The target is a CZB domain-containing protein from Chitinibacteraceae, and the sequence may cover just one of its domains.

Target sequence: MEKLVAANQLNTFVEVSKIDHIAFKFKVYESVAGGAAMPNINDPHQCRFGRWYYEGEGKAQAGNHPVYRELEAPHNEIHQMGSQAFSAWQAGQKSQVIEALNRMENTSLKMIHILDKLID

Starting nanobody, numbered sequentially along the chain: EVQLVESGGGLVQPGGSLRLSCAASGYTSSITYTGWYRQAPGKGREFVAAIIGDGSTNYADSVKGRFTISRDNSKNTVYLQMNSLRAEDTAVYYCAALVILNDLYKYWGQGTQVTVSS

Structure prediction before any mutation:
């Protein structure tokens, strides 16, 4: 019973992380497309995934998995690219917005693949 | 160049349904974001719903559970199914698209009127 509950908890967190990741991308796109003010999303340690990874249950739940440490870099890059897209947009630097958005999308695919490997 | 044409607006009673269409033409394979926005008389434009290239969707809290955005790539059309309509949904509805080619372009449709009234 406890092993099944623990496995379900990790699977649930992986799905929540994917949802949060998609919501992050929409905040970036909405700032560019709709003119909405972008909330401060610069700190990868303060989002739900970041707290789980750096301060919470991540190491205990998944720390022995071969791909666990591979999560940090793409997670941080997604935050960095979203912030750079917004900053470039505010500065009128359209080519830099495009570059940041493209990198954000490519790194997003990598992050999703790594998350899926955690629950194989 | 991308052109967006909205359709499907009209007069409907409260509780009724409408389906809006945003038909895109031109270099449509480069559209990365399509969003629906609305503007009521005397108010600013507000976000309603959006869909991005991977199929993910997002909704304003005021329409969640009542409106559904979807996309038919074979027709280059994005739909907004609006159910359980209320008087406060009365507005001109606009679709917007973000296109990434060699540059970043934003396109807006001309709008379609939705009126919810007895």
């Amino acid at each position: 019973m406890e092993k099944l509950v623990a496995a379900n908890q990790l699977n649930t967190f992986v799905e929540v992380s994917k949802i949060d990741h998609i919501a992050f991308k929409f905040k970036v796109y909405e700032s560019v497309a709709g003119g909405a003010a972008m909330p401060n999303i610069n700190d990868p340690h303060q989002c739900r995934f970041g707290r789980w990874y750096y301060e919470g249950e991540g190491k205990a739940q998944a720390g022995n998995h071969p791909v666990y440490r591979e999560l940090e870099a793409p997670h941080n890059e997604i935050h960095q690219m979203g912030s750079q897209a917004f900053s470039a947009w505010q500065a009128g630097q359209k080519s830099q917005v495009i570059e940041a958005l493209n990198r954000m999308e490519n790194t997003s695919l990598k992050m999703i693949h790594i998350l899926d490997k955690l629950i194989d | 160049e991308v052109q967006l044409v909205e359709s499907g607006g009209g007069l409907v009673q409260p509780g009724g349904s409408l389906r809006l269409s945003c038909a895109a033409s031109g270099y449509t394979s480069s559209i990365t974001y399509t969003g629906w926005y609305r503007q009521a008389p005397g108010k600013g434009r507000e976000f309603v719903a959006a869909i991005i290239g991977d199929g993910s969707t997002n909704y304003a809290d005021s329409v969640k559970g009542r409106f559904t955005i979807s996309r038919d790539n074979s027709k280059n059309t994005v739909y907004l199914q609006m159910n359980s309509l209320r008087a406060e949904d009365t507005a001109v509805y606009y679709c917007a698209a973000l296109v990434i080619l060699n540059d970043l372009y934003k396109y807006w449709g001309q709008g379609t009127q939705v009126t919810v009234s007895s």

Every structure and effect reported here comes from a model's prediction of the interface, not from measurement.

The first variant combines Thr32→Met in CDR1 with Ile51→Met in CDR2, and it ranks better than the starting design. Thr32 only grazes the target's Tyr29, whereas the longer, flexible methionine lies against both that ring and the target's Leu101. Position 51 stays at the fringe of the target's Phe26. The added hydrophobic contact is a plausible cause, though the changes are not separated. Both carry forward in the parent, the best design so far.

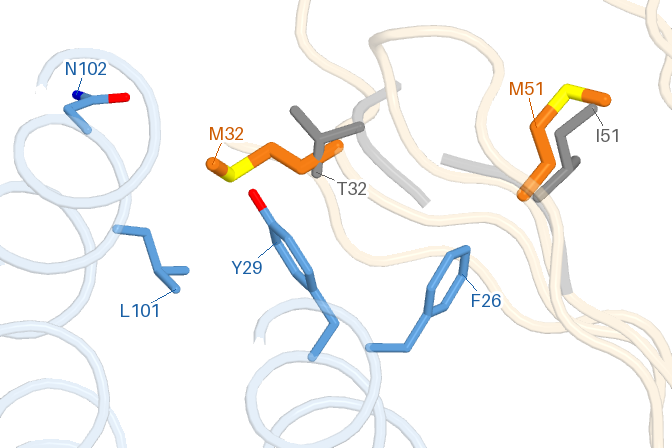
Thr32→Met and Ile51→Met beside target Phe26, Tyr29, Leu101 and Asn102, with old side chains in gray, new ones in orange and target residues in blue. These views use one predicted model apiece and draw its polar contacts as dashes; the text goes by what most predictions agree on, which may be fewer bonds.

Reversing one of them, Met51→Ile, together with Asp103→Asn in CDR3 gives a predicted loss. Asparagine still rests on the target's Lys94 but lacks the negative charge that may complement it. Elsewhere, the binder's Met32 leaves target Leu101 and its Lys106 leaves target Trp89. Either change could be responsible, and neither is kept.

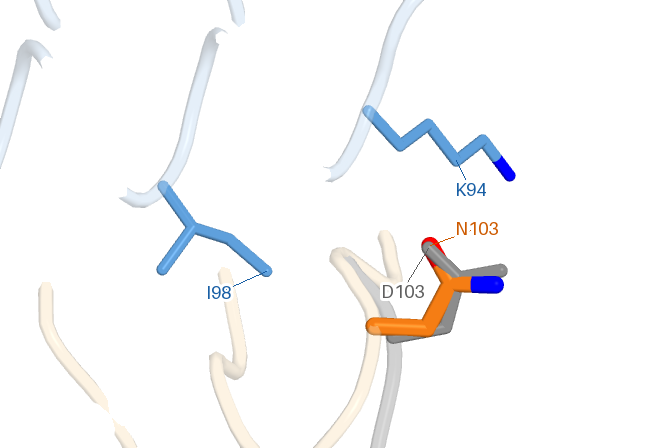
Asp103→Asn near target Lys94 and Ile98.

With Ile52→Trp in CDR2 and Asp103→Trp in CDR3, the nanobody is far less likely to bind, by the model. In the parent, Ile52 fits against the target's Phe26 and Tyr29, and Asp103 against its Lys94. The variant cannot be placed reliably, so its contacts are unknown. A bulky indole may be too much for either site.

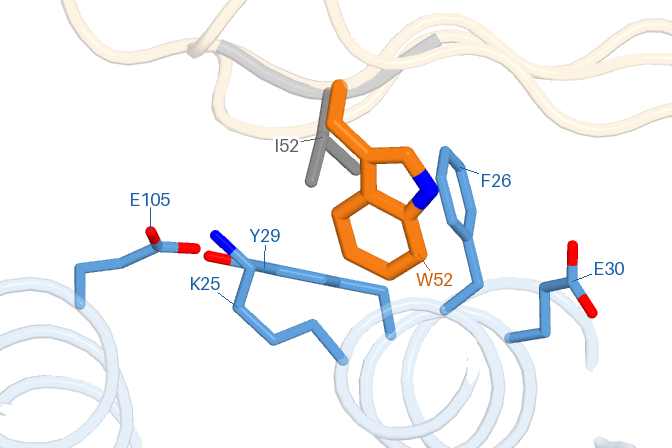
Ile52→Trp, with the variant laid onto the parent's pose, among target Lys25, Phe26, Tyr29, Glu30 and Glu105.

Asn102→His in the binder's CDR3 leaves the ranking about the same. Neither side chain makes a lasting contact with the target, which suggests that this position contributes little directly. The parent keeps its asparagine.

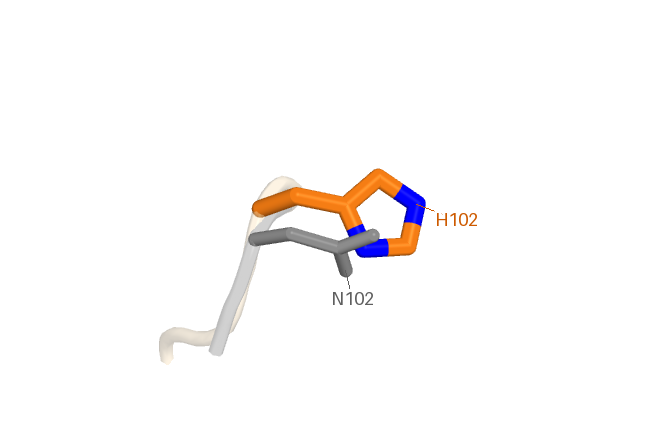
Asn102→His, with no target residue close enough to draw.

The CDR3 pair Ile100→Thr and Leu104→Glu is predicted to bind better. Ile100 only brushes the target's Ile98, while threonine settles against the target's Asn102. Leu104 sits on target Trp89, Val97 and Ile98, with a backbone hydrogen bond to Lys94; glutamate instead lies along Lys94 and forms a salt bridge with it.

The binder's Tyr105 now covers target Lys94, Val97 and Ile98, so the loop appears to gain a charge pair while still shielding the hydrophobic patch. The binder's Asp103 and Lys106 lose their packing on target Lys94 and Trp89, respectively, and its Asp54 is no longer near the like-charged target Glu105. Both changes join the parent, with their separate shares unknown.

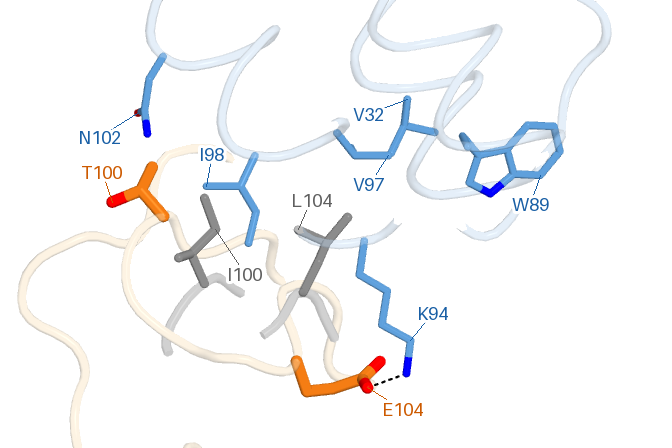
Leu104→Glu and Ile100→Thr with target Val32, Trp89, Lys94, Val97, Ile98 and Asn102.

Asp103→Thr in CDR3 brings no clear predicted gain or loss. Both residues are only at the edge of the target's Lys94. With the binder's Glu104 now pairing with that lysine, a charge at 103 seems dispensable. The change is not kept.

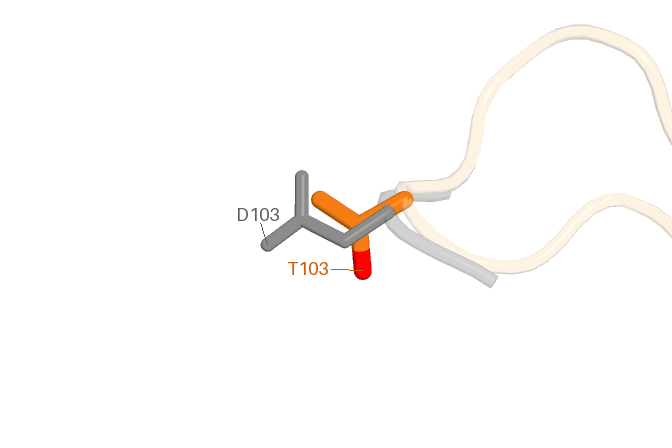
Asp103→Thr, with no target residue near enough to be shown.

Leu101→Gly, also in the binder's CDR3, yields a predicted gain. The contacts do not explain it: neither residue steadily touches the target, the binder's Thr100 loses its contact with target Asn102, and its Asp54 again approaches target Glu105. Glycine may let the loop turn more easily, but that is conjecture. This variant becomes the parent.

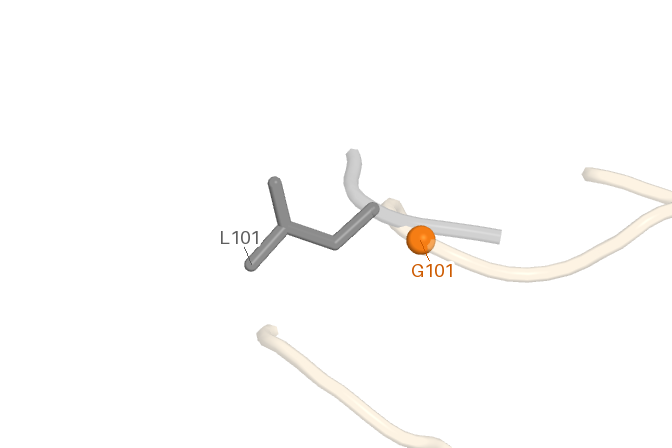
Leu101→Gly, with no target residue within drawing range.

A variant carrying Met32→Phe in CDR1 and Ile52→Tyr in CDR2 ranks far worse. Phenylalanine keeps methionine's contacts with target Tyr29 and Leu101 but trades Asn102 for Ile98. Tyrosine retains target Phe26 and Tyr29 and adds a hydrogen bond to Glu30, whose backbone also bonds to the binder's framework Tyr37. However, the binder's Ala50 comes off Phe26 and its Asp54 loses a salt bridge to target Lys25. The larger rings may push CDR2 out of place, and both are discarded.

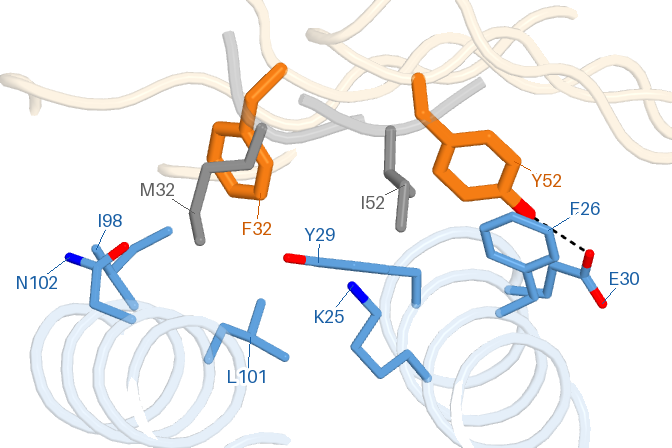
Met32→Phe and Ile52→Tyr amid target Lys25, Phe26, Tyr29, Glu30, Ile98, Leu101 and Asn102.

On its own, Met32→Leu in CDR1 is predicted to bind about as well as the parent. Leucine holds the target's Tyr29 and Leu101 and gives up only Asn102. A medium-sized aliphatic side chain on those two hydrophobic residues therefore seems sufficient. Methionine stays.

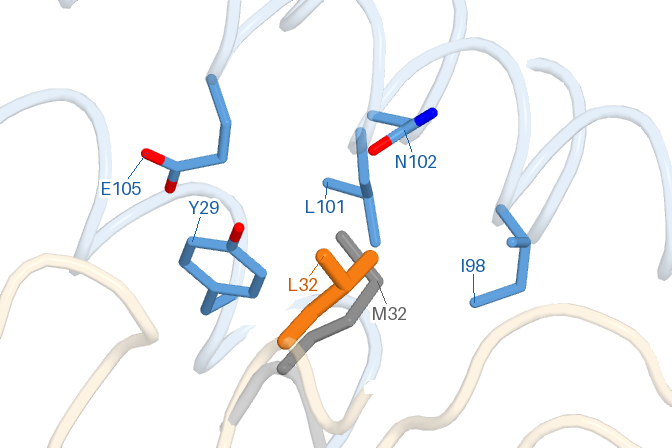
Met32→Leu facing target Tyr29, Ile98, Leu101, Asn102 and Glu105.

At the next CDR1 position, Tyr33→Asn causes a large predicted loss. The tyrosine ring spans the target's Tyr29, Glu30 and Ala33, and with asparagine the model finds no dependable arrangement of the complex. A short polar side chain presumably cannot cover that stretch of helix. Because the change is made alone, it marks Tyr33 as a likely anchor, and the parent retains it.

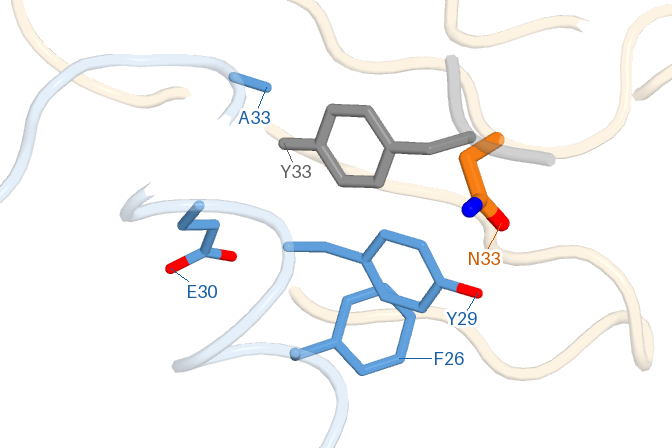
Tyr33→Asn, with the variant superimposed on the parent's pose, beside target Phe26, Tyr29, Glu30 and Ala33.

Lys106→Ala in CDR3 makes the nanobody less likely to bind, by the model. Lysine hydrogen bonds to the backbone of target Val32 and lies across Ala33, while alanine makes no stable contact. The binder's Tyr105 picks up a bond to the Val32 backbone, but its Tyr37 comes away from target Gly34. The long lysine probably helps secure this end of the helix, and it remains.

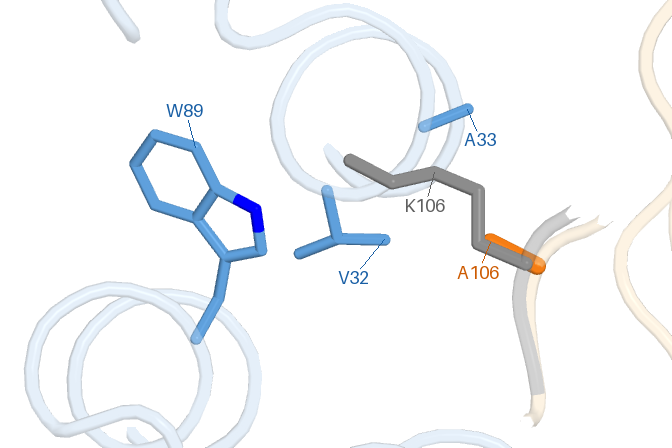
Lys106→Ala near target Val32, Ala33 and Trp89.

Together, Asn58→Lys in CDR2 and Tyr105→Phe in CDR3 rank worse. Lysine stays on the target's Phe26 and replaces asparagine's hydrogen bond to Glu30 with a salt bridge and packing. Phenylalanine keeps target Lys94, Val97 and Ile98 and adds Val32. These contacts look favorable, but the binder's Tyr33 loses Glu30, perhaps because lysine competes for it. The cause is unresolved and the parent stands.

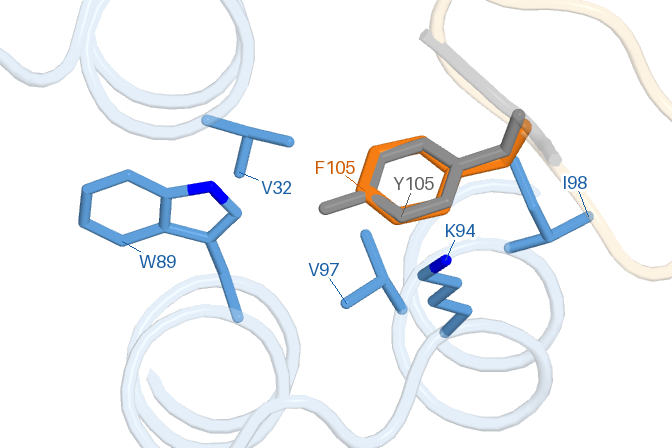
Tyr105→Phe against target Val32, Trp89, Lys94, Val97 and Ile98.

The adjacent CDR2 changes Ser56→Leu and Thr57→Arg are predicted to weaken binding. Serine touches the target's Phe26, and leucine extends to Ile22 as well; position 57 only skims Phe26 either way. The binder's Met32 gains target Ile98 and its Ile52 gains Lys25, but its Asp54 loses the Lys25 salt bridge and its Tyr33 loses Glu30. The extra bulk may shift the loop, and neither change is adopted.

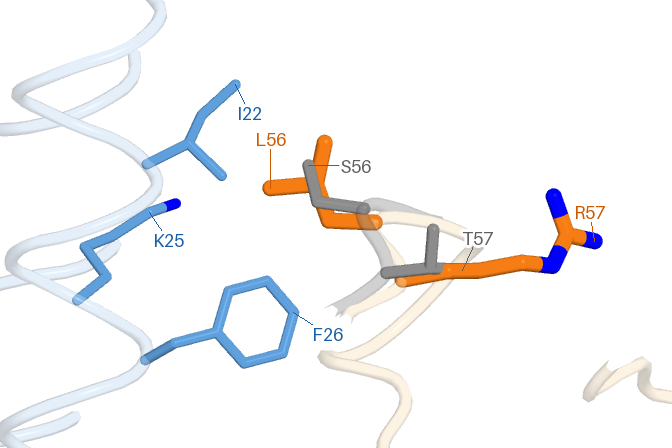
Ser56→Leu and Thr57→Arg alongside target Ile22, Lys25 and Phe26.

Tyr33→Phe in CDR1 with Ile52→Leu in CDR2 is also predicted to bind worse. Phenylalanine preserves the contacts with target Tyr29, Glu30 and Ala33, and leucine adds Lys25 to Phe26 and Tyr29. The binder's Tyr37 gains a bond to the Glu30 backbone, while its Met32 and Thr100 slip off target Asn102 and Ile98, respectively. The tyrosine hydroxyl or isoleucine's branching may matter for the exact fit, so the parent is unchanged.

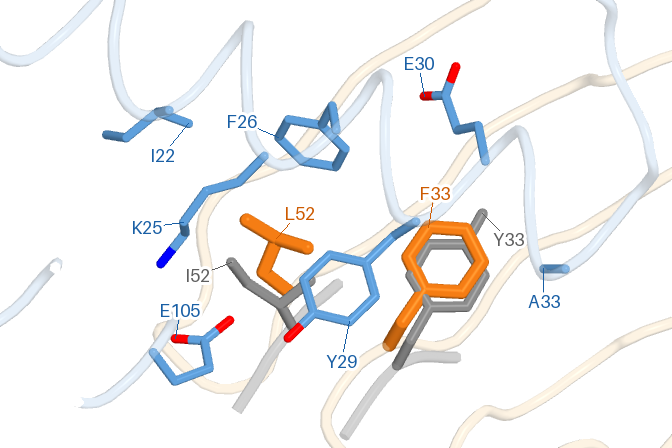
Tyr33→Phe and Ile52→Leu with target Ile22, Lys25, Phe26, Tyr29, Glu30, Ala33 and Glu105.

Met51→Leu in CDR2 plus Leu98→Phe in CDR3 ranks about level with the parent. Position 51 remains marginal to target Phe26. Phenylalanine keeps leucine's contacts with target Tyr29 and Ala33 and also reaches Val32 and Leu101. Yet the binder's Tyr33 loses target Glu30 and Ala33, and its Tyr37 loses Gly34. The ring seems to redistribute packing more than improve it, and the pair is set aside.

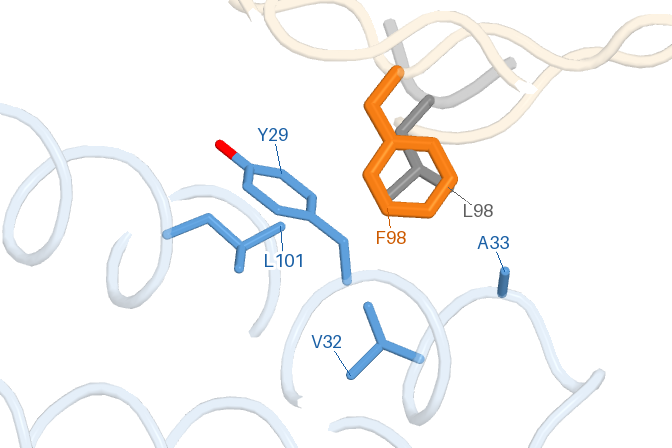
Leu98→Phe next to target Tyr29, Val32, Ala33 and Leu101.

Asn58→Gly in CDR2 and Thr100→Lys in CDR3 leave the variant far less likely to bind, by the model. Glycine forfeits the hydrogen bond to target Glu30 and most of the contact with Phe26, and the binder's Tyr33 also lets go of Glu30. Lysine meets target Asn102, whereas threonine rests on Ile98. The gap at 58 is a plausible cause, though lysine may contribute. Both are rejected.

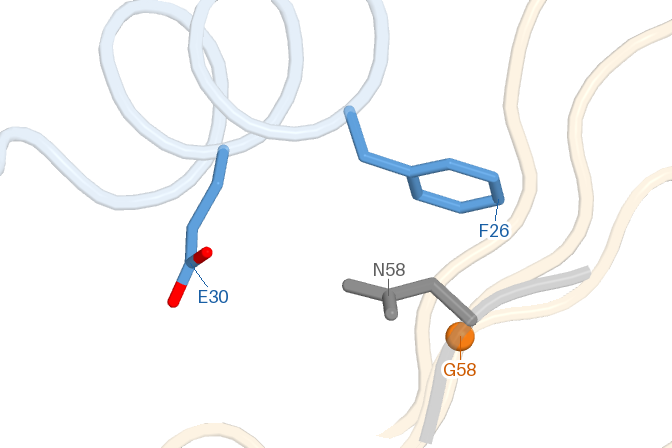
Asn58→Gly opposite target Phe26 and Glu30.

Thr57→Ser in CDR2 makes little predicted difference. Both small hydroxyl side chains hardly reach the target's Phe26, so threonine's methyl group appears unimportant there. The parent keeps threonine.

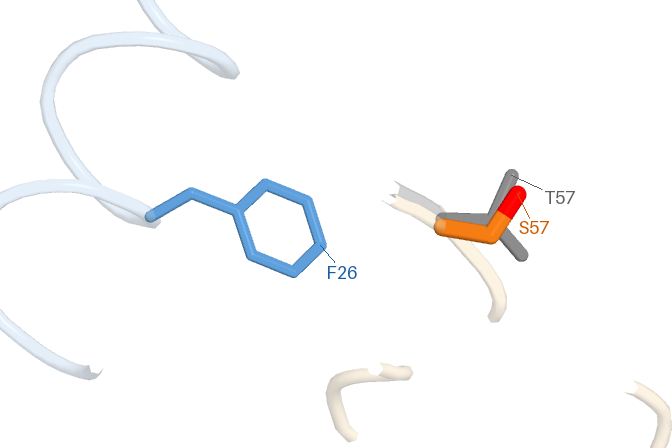
Thr57→Ser near target Phe26.

Ser56→Phe with Thr57→Gln, both in CDR2, gives a predicted loss. Phenylalanine adds target Ile22 to serine's contact with Phe26, and glutamine remains peripheral, so the contacts offer no evident explanation. As with leucine and arginine, enlarging both positions seems unhelpful, and the changes are dropped.

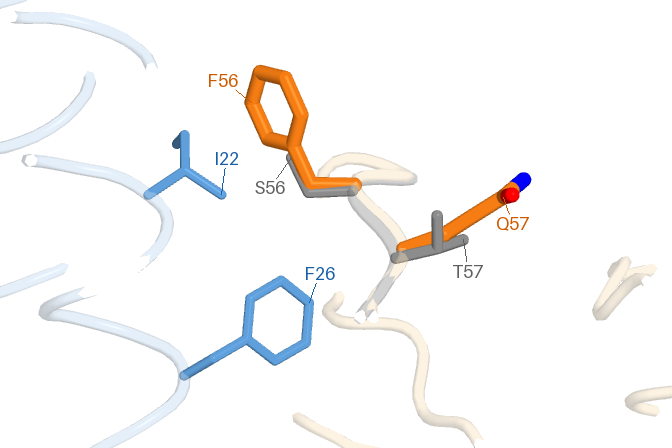
Ser56→Phe and Thr57→Gln beside target Ile22 and Phe26.

The best design overall carries Thr32→Met, Ile51→Met, Ile100→Thr, Leu101→Gly and Leu104→Glu. It ranks far better than the start, and its predicted interface is moderately confident.

Final sequence: EVQLVESGGGLVQPGGSLRLSCAASGYTSSIMYTGWYRQAPGKGREFVAAMIGDGSTNYADSVKGRFTISRDNSKNTVYLQMNSLRAEDTAVYYCAALVTGNDEYKYWGQGTQVTVSS

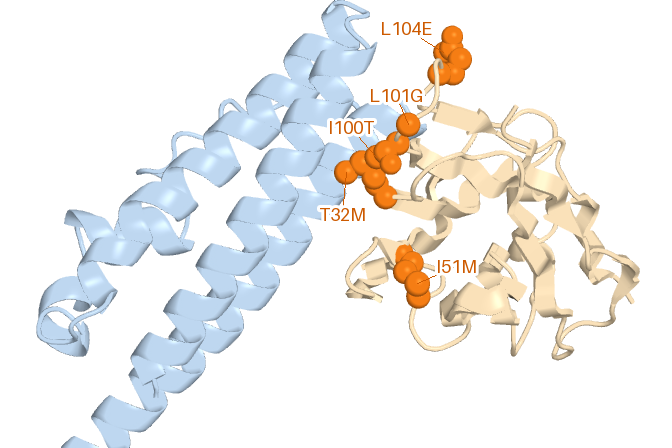
The whole final complex, with the target in pale blue, the binder in pale orange and side chains that differ from the start as orange spheres.

Against this target, the predictions favor close coverage of the helical face bearing Phe26, Tyr29, Glu30 and Ala33. On the binder, that means tyrosine at 33, a medium aliphatic residue such as methionine or leucine at 32, isoleucine at 52, and asparagine at 58 to bond with target Glu30. The binder's Asp54 pairs with target Lys25, and its Lys106 holds the backbone of target Val32. On the neighboring helix, the favored arrangement has the binder's Glu104 paired with target Lys94, its Tyr105 over Val97 and Ile98, and its Thr100 against Ile98, with glycine at binder position 101. Binder positions 102 and 103 tolerate the polar replacements tried singly.

The predictions disfavor shrinking binder residues 33 or 106 to short side chains. From paired changes, and so less certainly, they also disfavor aromatic rings at 52, replacing Asn58, and enlarging 56 and 57 together. Added contacts are not expected to help in themselves, particularly when they come at the cost of Tyr33's hold on target Glu30 or the salt bridge to target Lys25.